# Minibinder mutations at a modelled interface with a bacterial phosphatase-domain protein

A tryptophan on a helix, flanked by arginines and leucines, was the most distinctive residue of the target site. It belonged to a bacterial phosphotyrosine protein phosphatase I domain-containing protein, against which variants of a 92-residue minibinder were compared. All complexes were modelled, and the binding outcomes were predicted from those models rather than measured.

Target sequence: MTRPLRVVFVCAQNKLRSPTAEAVFRTMDGWEVTSAGTNRDAITPVSRDLLEWADVAVCMEKRHRDVLRQQFRGALPDERLVTLGIPDDYEFMDAALVALLERLVPWRLDGVTPRMDA

Starting binder sequence: MIKLTKKILKKFAKKAKKLLKEQYGIKEAEVDIDIEPDGGMAMVHIKAKKLLIIFFVPLDGKDVLFVVGGKVSKKFLKSLDKVQAELLKELQ

Here is the predicted structure of the unmutated complex.
Amino acid sequence: MTRPLRVVFVCAQNKLRSPTAEAVFRTMDGWEVTSAGTNRDAITPVSRDLLEWADVAVCMEKRHRDVLRQQFRGALPDERLVTLGIPDDYEFMDAALVALLERLVPWRLDGVTPRMDA
Amino acid sequence: MIKLTKKILKKFAKKAKKLLKEQYGIKEAEVDIDIEPDGGMAMVHIKAKKLLIIFFVPLDGKDVLFVVGGKVSKKFLKSLDKVQAELLKELQ
Repeated sequence: MTRPLRVVFVCAQNKLRSPTAEAVFRTMDGWEVTSAGTNRDAITPVSRDLLEWADVAVCMEKRHRDVLRQQFRGALPDERLVTLGIPDDYEFMDAALVALLERLVPWRLDGVTPRMDA
Repeated sequence: MIKLTKKILKKFAKKAKKLLKEQYGIKEAEVDIDIEPDGGMAMVHIKAKKLLIIFFVPLDGKDVLFVVGGKVSKKFLKSLDKVQAELLKELQ
């Protein structure tokens, strides 16, 4: 039995981009998804426990990835911190944002596998 | 083996900006180029008004993906597909 890929979508406040990504991919077969924000006042702030749970962190922008790398060193290997480059220009569930996510996320995560539990 | 560089990425960003100028009259587009060795990816963002063009270029050079945020014509998409194919060929 193969366990699902654990994906955390990350932006700053966890209000618009990362919750949209979570909603879009919630029903993806073989994935277990959640979302979080890098700001202390985010709806769900990123934690070390969350990053240790994840197989991959999908950051909307480079600055979000840099926060994860700097503040949670060792929780998730650097090669599992990926960036989409989607700017803060979209409302929650904006159709243009949904279209970008549907194109980019599966392409970007192709070949990514769950961490070894060994 | 061709190493991916900012020079190559700037060349193809210029081609995409030319399409914006020719097909939409957009004279100024903001370009940001980011090469991330640790993540194995290079990205080019081209922003103009309500249009966003993103190049995703894995550093292994085996694939590229161009995406467009915003409304564009089929003609523009076909023109951009040719630029994408040209970049992929140059990385071979």

The tryptophan, target W107, lay against binder M41, F56, P58 and L65 and formed a hydrogen bond with binder D63. The binder's four-stranded sheet also reached the target's basic K62 and R65 and its loop from L84 to D89. Each trial applied one or two mutations to the reference, meaning the best design up to that point, and was compared with it. The starting binder was the first reference.

## Trial 1: E36→R

Binder E36, on the first strand, formed salt bridges with target K62 and R65. Replacing it with arginine was predicted to diminish binding greatly. The variant could not be placed reliably on the target, but the charge reversal probably turned attraction to these basic residues into repulsion.

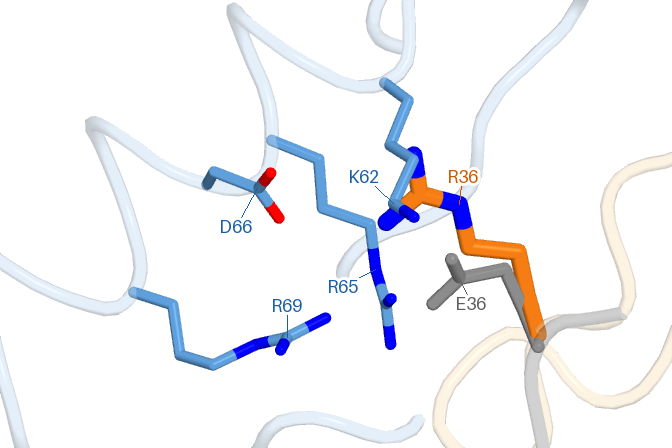
E36→R overlaid on the reference pose near target K62, R65, D66 and R69, with the old side chain in gray, the new one in orange and target residues in blue. Only one of the repeated predictions is pictured each time, with dashes for its possible hydrogen bonds; a bond that most other predictions lack is treated as absent in the text.

## Trial 2: D34→N and E36→G

Two acidic residues on the binder's first strand were mutated together: D34, which paired with target K62, and E36, which paired with both K62 and R65. Computed binding went down, and no dependable pose emerged. Loss of the salt bridges was the likely cause, although the share of each mutation could not be separated.

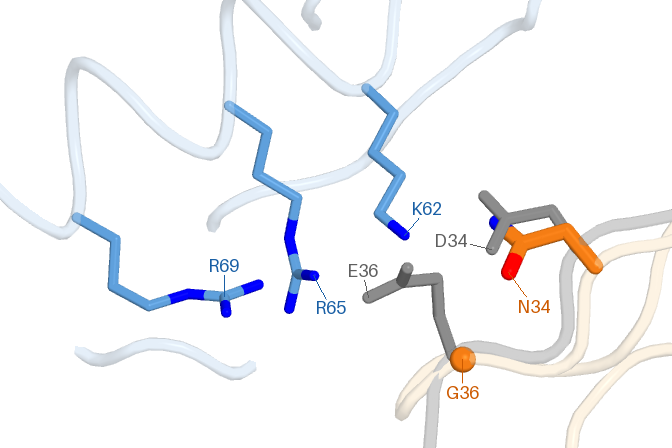
D34→N and E36→G overlaid on the reference pose, with target K62, R65 and R69.

## Trial 3: L52→Q

On the third strand, binder L52 rested against P87 in a target loop. The glutamine variant ranked lower. Its contacts were uncertain, but a polar amide plausibly made a poorer partner than leucine for the nonpolar proline ring.

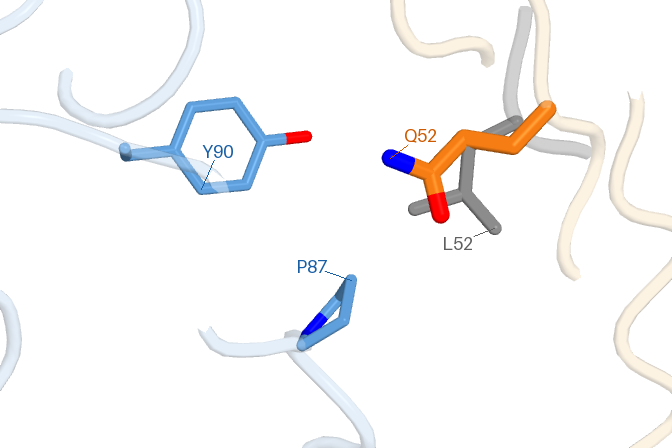
L52→Q overlaid on the reference pose, with target P87 and Y90.

## Trial 4: L65→E

Binder L65, on the fourth strand, lay against R103 and W107 of the target helix. Glutamate in its place was disfavored by the calculation. The model gave no trustworthy placement, so any pairing with target R103 could not be assessed. A carboxylate may have been a poor substitute for a hydrocarbon side chain beside the indole ring.

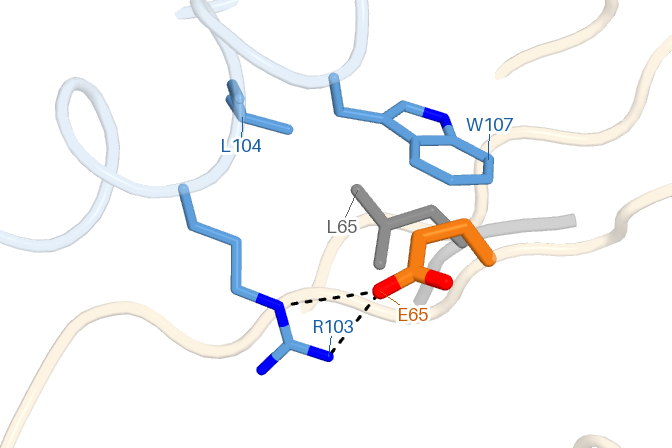
L65→E beside target R103, L104 and W107.

## Trial 5: E36→Y

Tyrosine replaced binder E36, the salt-bridge partner of target K62 and R65. The modelled interface deteriorated, and the binder's position was left unresolved. Aromatic rings can interact with lysine and arginine, but here that apparently could not replace a negative charge.

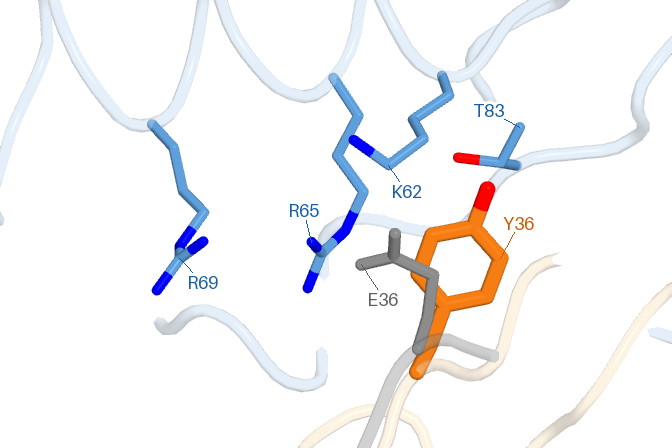
E36→Y with target K62, R65, R69 and T83.

## Trial 6: E36→Q and D63→L

Binder E36, paired with target K62 and R65, became glutamine, while binder D63, a loop residue hydrogen-bonded to target W107, became leucine. Together the mutations were predicted to diminish binding. No reliable structure was obtained. Glutamine lacks glutamate's charge and a leucine side chain cannot accept a hydrogen bond, so either mutation could have been responsible.

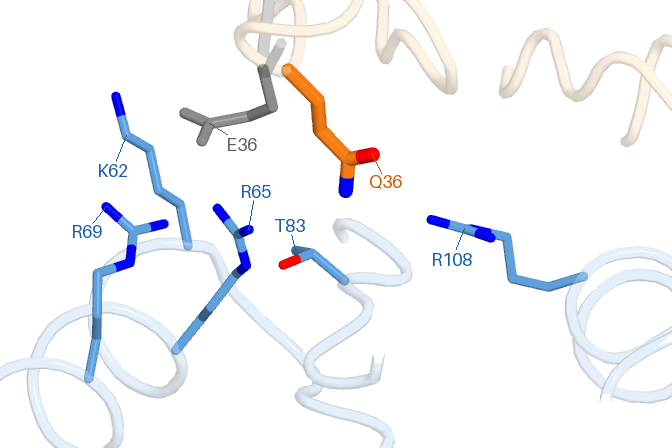
E36→Q overlaid on the reference pose, with target K62, R65, R69, T83 and R108.

## Trial 7: F56→Q

Binder F56, on the third strand, made nonpolar contacts with target L84, L104 and W107. With glutamine there, computed binding went up sharply, and the variant became the reference.

Q56 kept contact with target L104 and W107, lay against R108, and formed hydrogen bonds to R108 and the backbone of L84. The backbone of binder G39 lost its own hydrogen bond to target R108. This part of the site offered polar groups among its nonpolar ones, and an amide probably satisfied them as a phenyl ring could not.

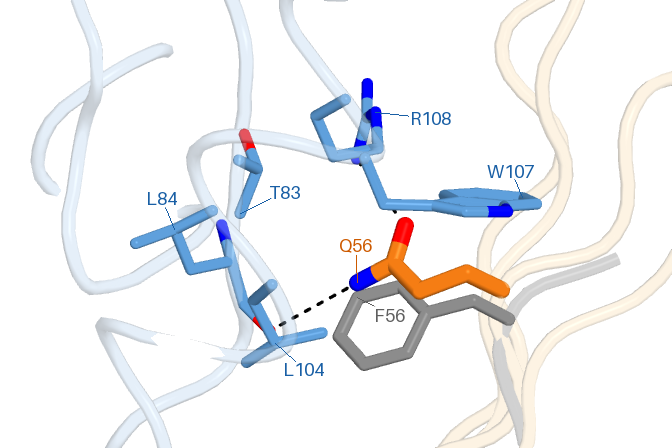
F56→Q among target T83, L84, L104, W107 and R108.

## Trial 8: L65→F

In the reference now carrying Q56, binder L65 still touched target R103 and W107. Mutating it to phenylalanine gave a design that ranked lower. F65 kept both contacts and also reached target L104, so the contacts alone did not explain the decline. The rigid ring may have fitted less comfortably against the helix.

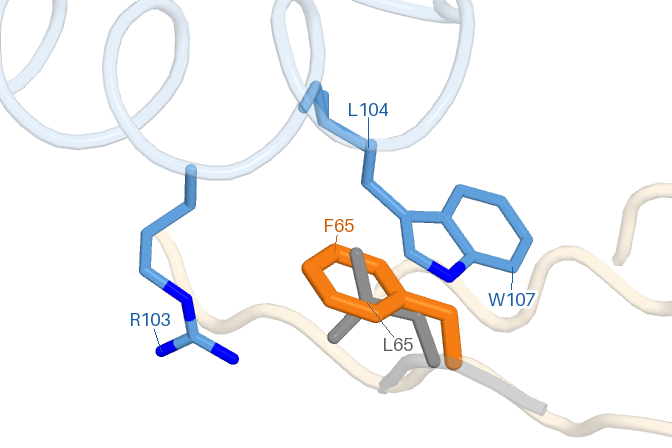
L65→F with target R103, L104 and W107.

## Trial 9: L65→Y

Binder L65, lying against target R103 and W107, was next exchanged for tyrosine. The modelled interface deteriorated markedly. Y65 touched target W107 and formed hydrogen bonds to both the side chain and the backbone of R103, but binder D63 no longer packed against W107. The bulky ring possibly disturbed the fit around the tryptophan, at a cost the added hydrogen bonds did not repay.

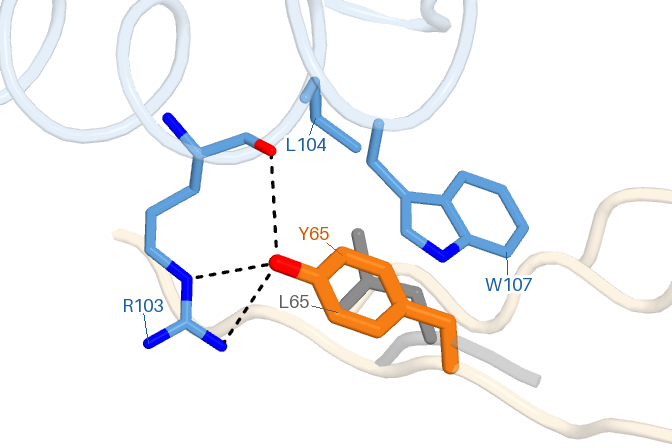
L65→Y next to target R103, L104 and W107.

## Trial 10: D63→W and V67→F

Aromatic residues replaced binder D63, which touched and hydrogen-bonded to target W107, and binder V67, which met target L100, R103 and L104 from the fourth strand. The pair was strongly disfavored by the calculation and yielded no credible pose. Loss of the hydrogen bond, crowding against the helix, or both could have accounted for this.

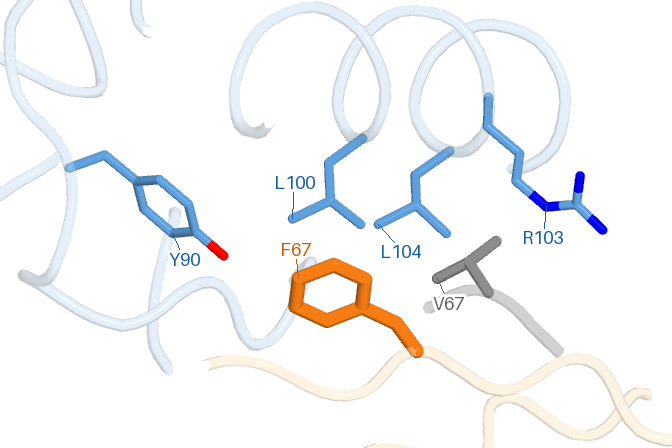
V67→F with target Y90, L100, R103 and L104.

## Trial 11: L65→E

Glutamate again replaced binder L65, the neighbour of target R103 and W107, this time with binder Q56 present. Computed binding went down. In this model E65 formed a salt bridge with target R103 and stayed against W107. The ion pair presumably did not offset the loss of nonpolar surface and the cost of partly shielding a charge from water.

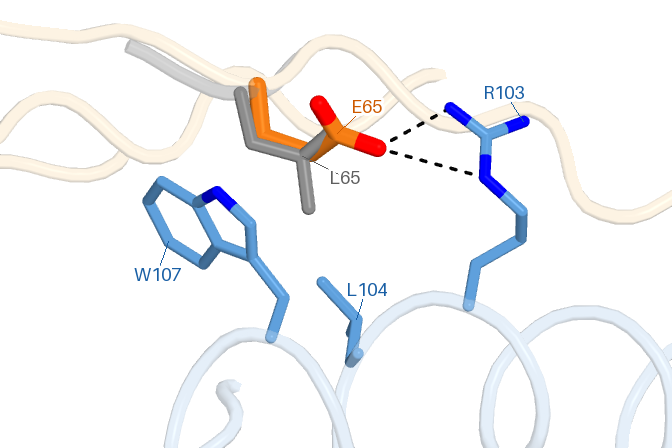
L65→E alongside target R103, L104 and W107.

## Trial 12: G69→I

Binder G69, further along the fourth strand, only grazed target Y90 and L100. Isoleucine at this position was predicted to diminish binding. I69 gained a firmer contact with target L100, which left the outcome unexplained. One possibility was that the strand needed glycine's small size or conformational freedom.

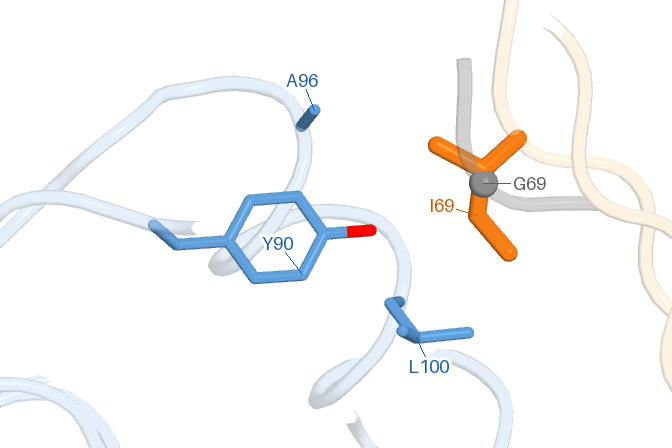
G69→I near target Y90, A96 and L100.

## Trial 13: G39→K

Lysine replaced binder G39, a loop residue in marginal contact with target E79. Computed binding was essentially unchanged, and the mutation was not carried forward. K39 formed a salt bridge with target D78 and a hydrogen bond to its backbone, and binder E36 gained packing against target K62. However, the lysine also came close to target R69, and repulsion between these like charges may have cancelled the gains.

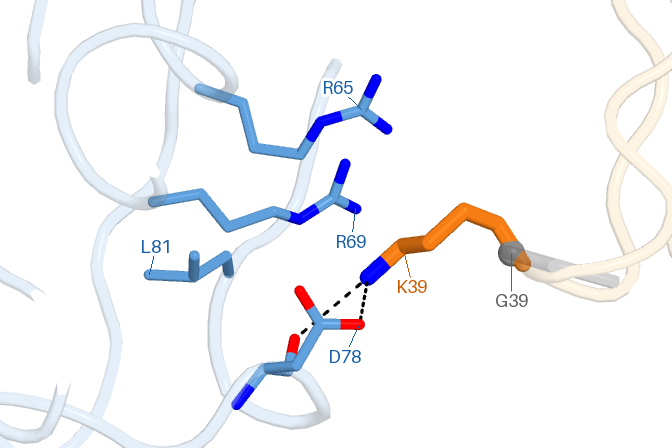
G39→K with the reference binder overlaid on the new pose, near target R65, R69, D78 and L81.

## Trial 14: V67→W

Binder V67 sat against L100, R103 and L104 on the target helix. The tryptophan variant ranked far lower and had no well-defined placement. An indole was probably too large for the space that valine occupied between sheet and helix.

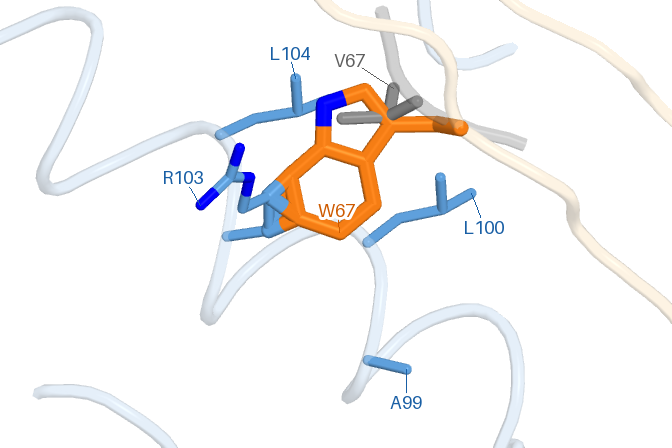
V67→W with target A99, L100, R103 and L104.

## Trial 15: L65→I

Binder L65, in contact with target R103 and W107, was changed to its isomer isoleucine. The mutation was predicted to boost binding substantially, and it joined Q56 in the reference.

I65 touched the same target residues. Elsewhere, binder E36 gained packing against target K62, and binder Q56 lost contact with target L104, shifts that did not readily explain so large a gain. Isoleucine branches at the β-carbon and is well suited to strands, so it may have steadied the sheet while remaining nonpolar and less bulky than an aromatic residue.

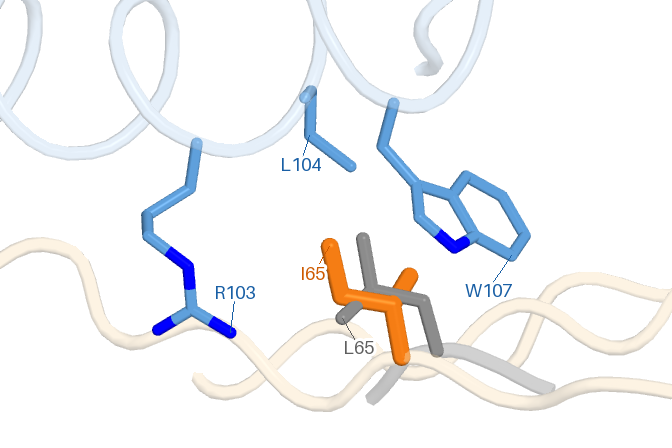
L65→I beside target R103, L104 and W107.

## Trial 16: V67→W

With I65 now on the same strand, binder V67 still contacted target L100, R103 and L104, and it was again mutated to tryptophan. Computed binding went down steeply, and the complex could not be modelled with confidence. The neighbouring mutation had apparently opened no room for a large ring.

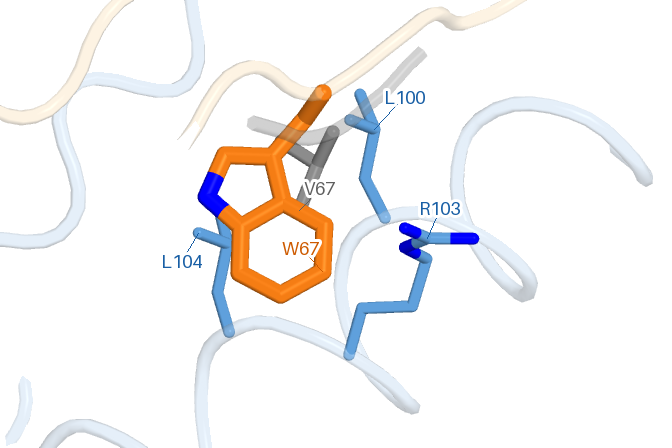
V67→W next to target L100, R103 and L104.

## Trial 17: V68→W

Tryptophan replaced binder V68, a fourth-strand residue that only brushed target A99 and L100. The modelled interface deteriorated. W68 lay against target R103 and binder Q56 regained contact with target L104, but binder I65 lost its contact with R103. The new ring may have engaged the arginine at the expense of a more useful interaction.

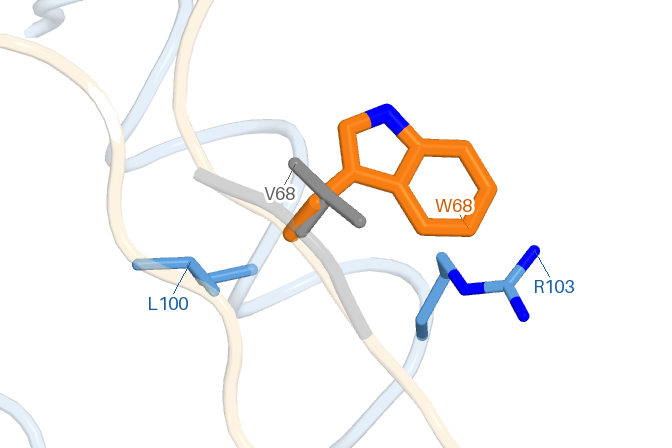
V68→W with target L100 and R103.

## Trial 18: E36→D and G39→D

Aspartate was placed at two binder positions. In the reference, E36 lay against target K62 and formed a salt bridge only with R65, while G39 had no persistent target contact. The double mutant was favored by the calculation and became the reference.

D36 stayed against target K62 and formed salt bridges with both K62 and R65. D39 also paired with target R65, and binder D38 came to rest against target R69. A denser cluster of carboxylates probably complemented this basic helix better, although neither mutation was tested alone.

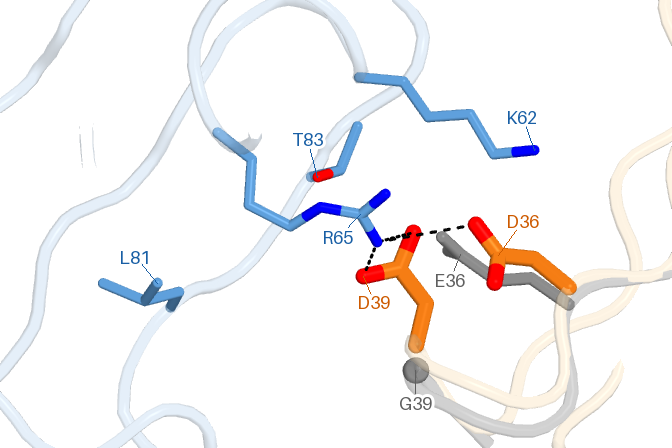
E36→D and G39→D with target K62, R65, L81 and T83.

## The design carrying E36→D, G39→D, F56→Q and L65→I

The best design overall was the reference after trial 18. It ranked far higher than the starting binder, and its interface was predicted with confidence.

Final binder sequence: MIKLTKKILKKFAKKAKKLLKEQYGIKEAEVDIDIDPDDGMAMVHIKAKKLLIIFQVPLDGKDVIFVVGGKVSKKFLKSLDKVQAELLKELQ

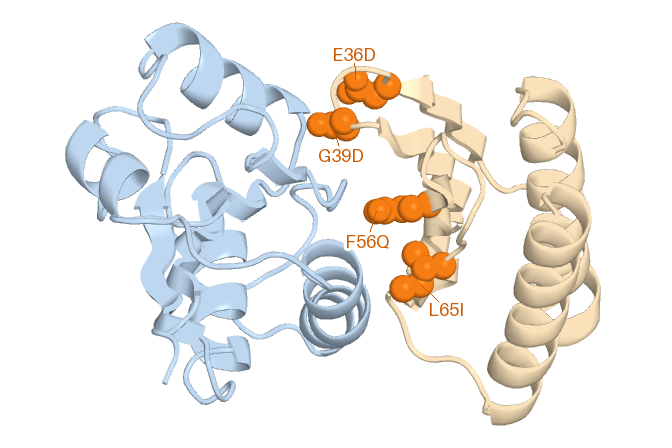
The whole final complex, with the target in pale blue, the binder in pale orange and the side chains that differ from the start as orange spheres.

## What the predictions favored

Opposite target K62, R65 and R69, the predictions favored an acidic binder edge, supplied by D34, D36, D38 and D39. Every variant without a negative charge at binder position 36 ranked lower, and charge reversal ranked far lower.

Near target L84, W107 and R108, glutamine was strongly preferred to phenylalanine at binder position 56, probably because it combined packing with hydrogen bonding. That preference was local, since leucine ranked above glutamine at binder position 52, against target P87. Binder M41, M43, H45, K47, P58 and D63 and the backbone of F66 also contacted the target, but their individual contributions were not tested.

Along the target helix bearing L100, R103, L104 and W107, the calculation favored compact, β-branched nonpolar residues, namely binder I65 and V67, with V68 and G69 left in place. The substitutions to avoid on this binder strand were aromatic rings or glutamate at position 65 and added bulk at positions 67 to 69, which diminished predicted binding even when they created new contacts.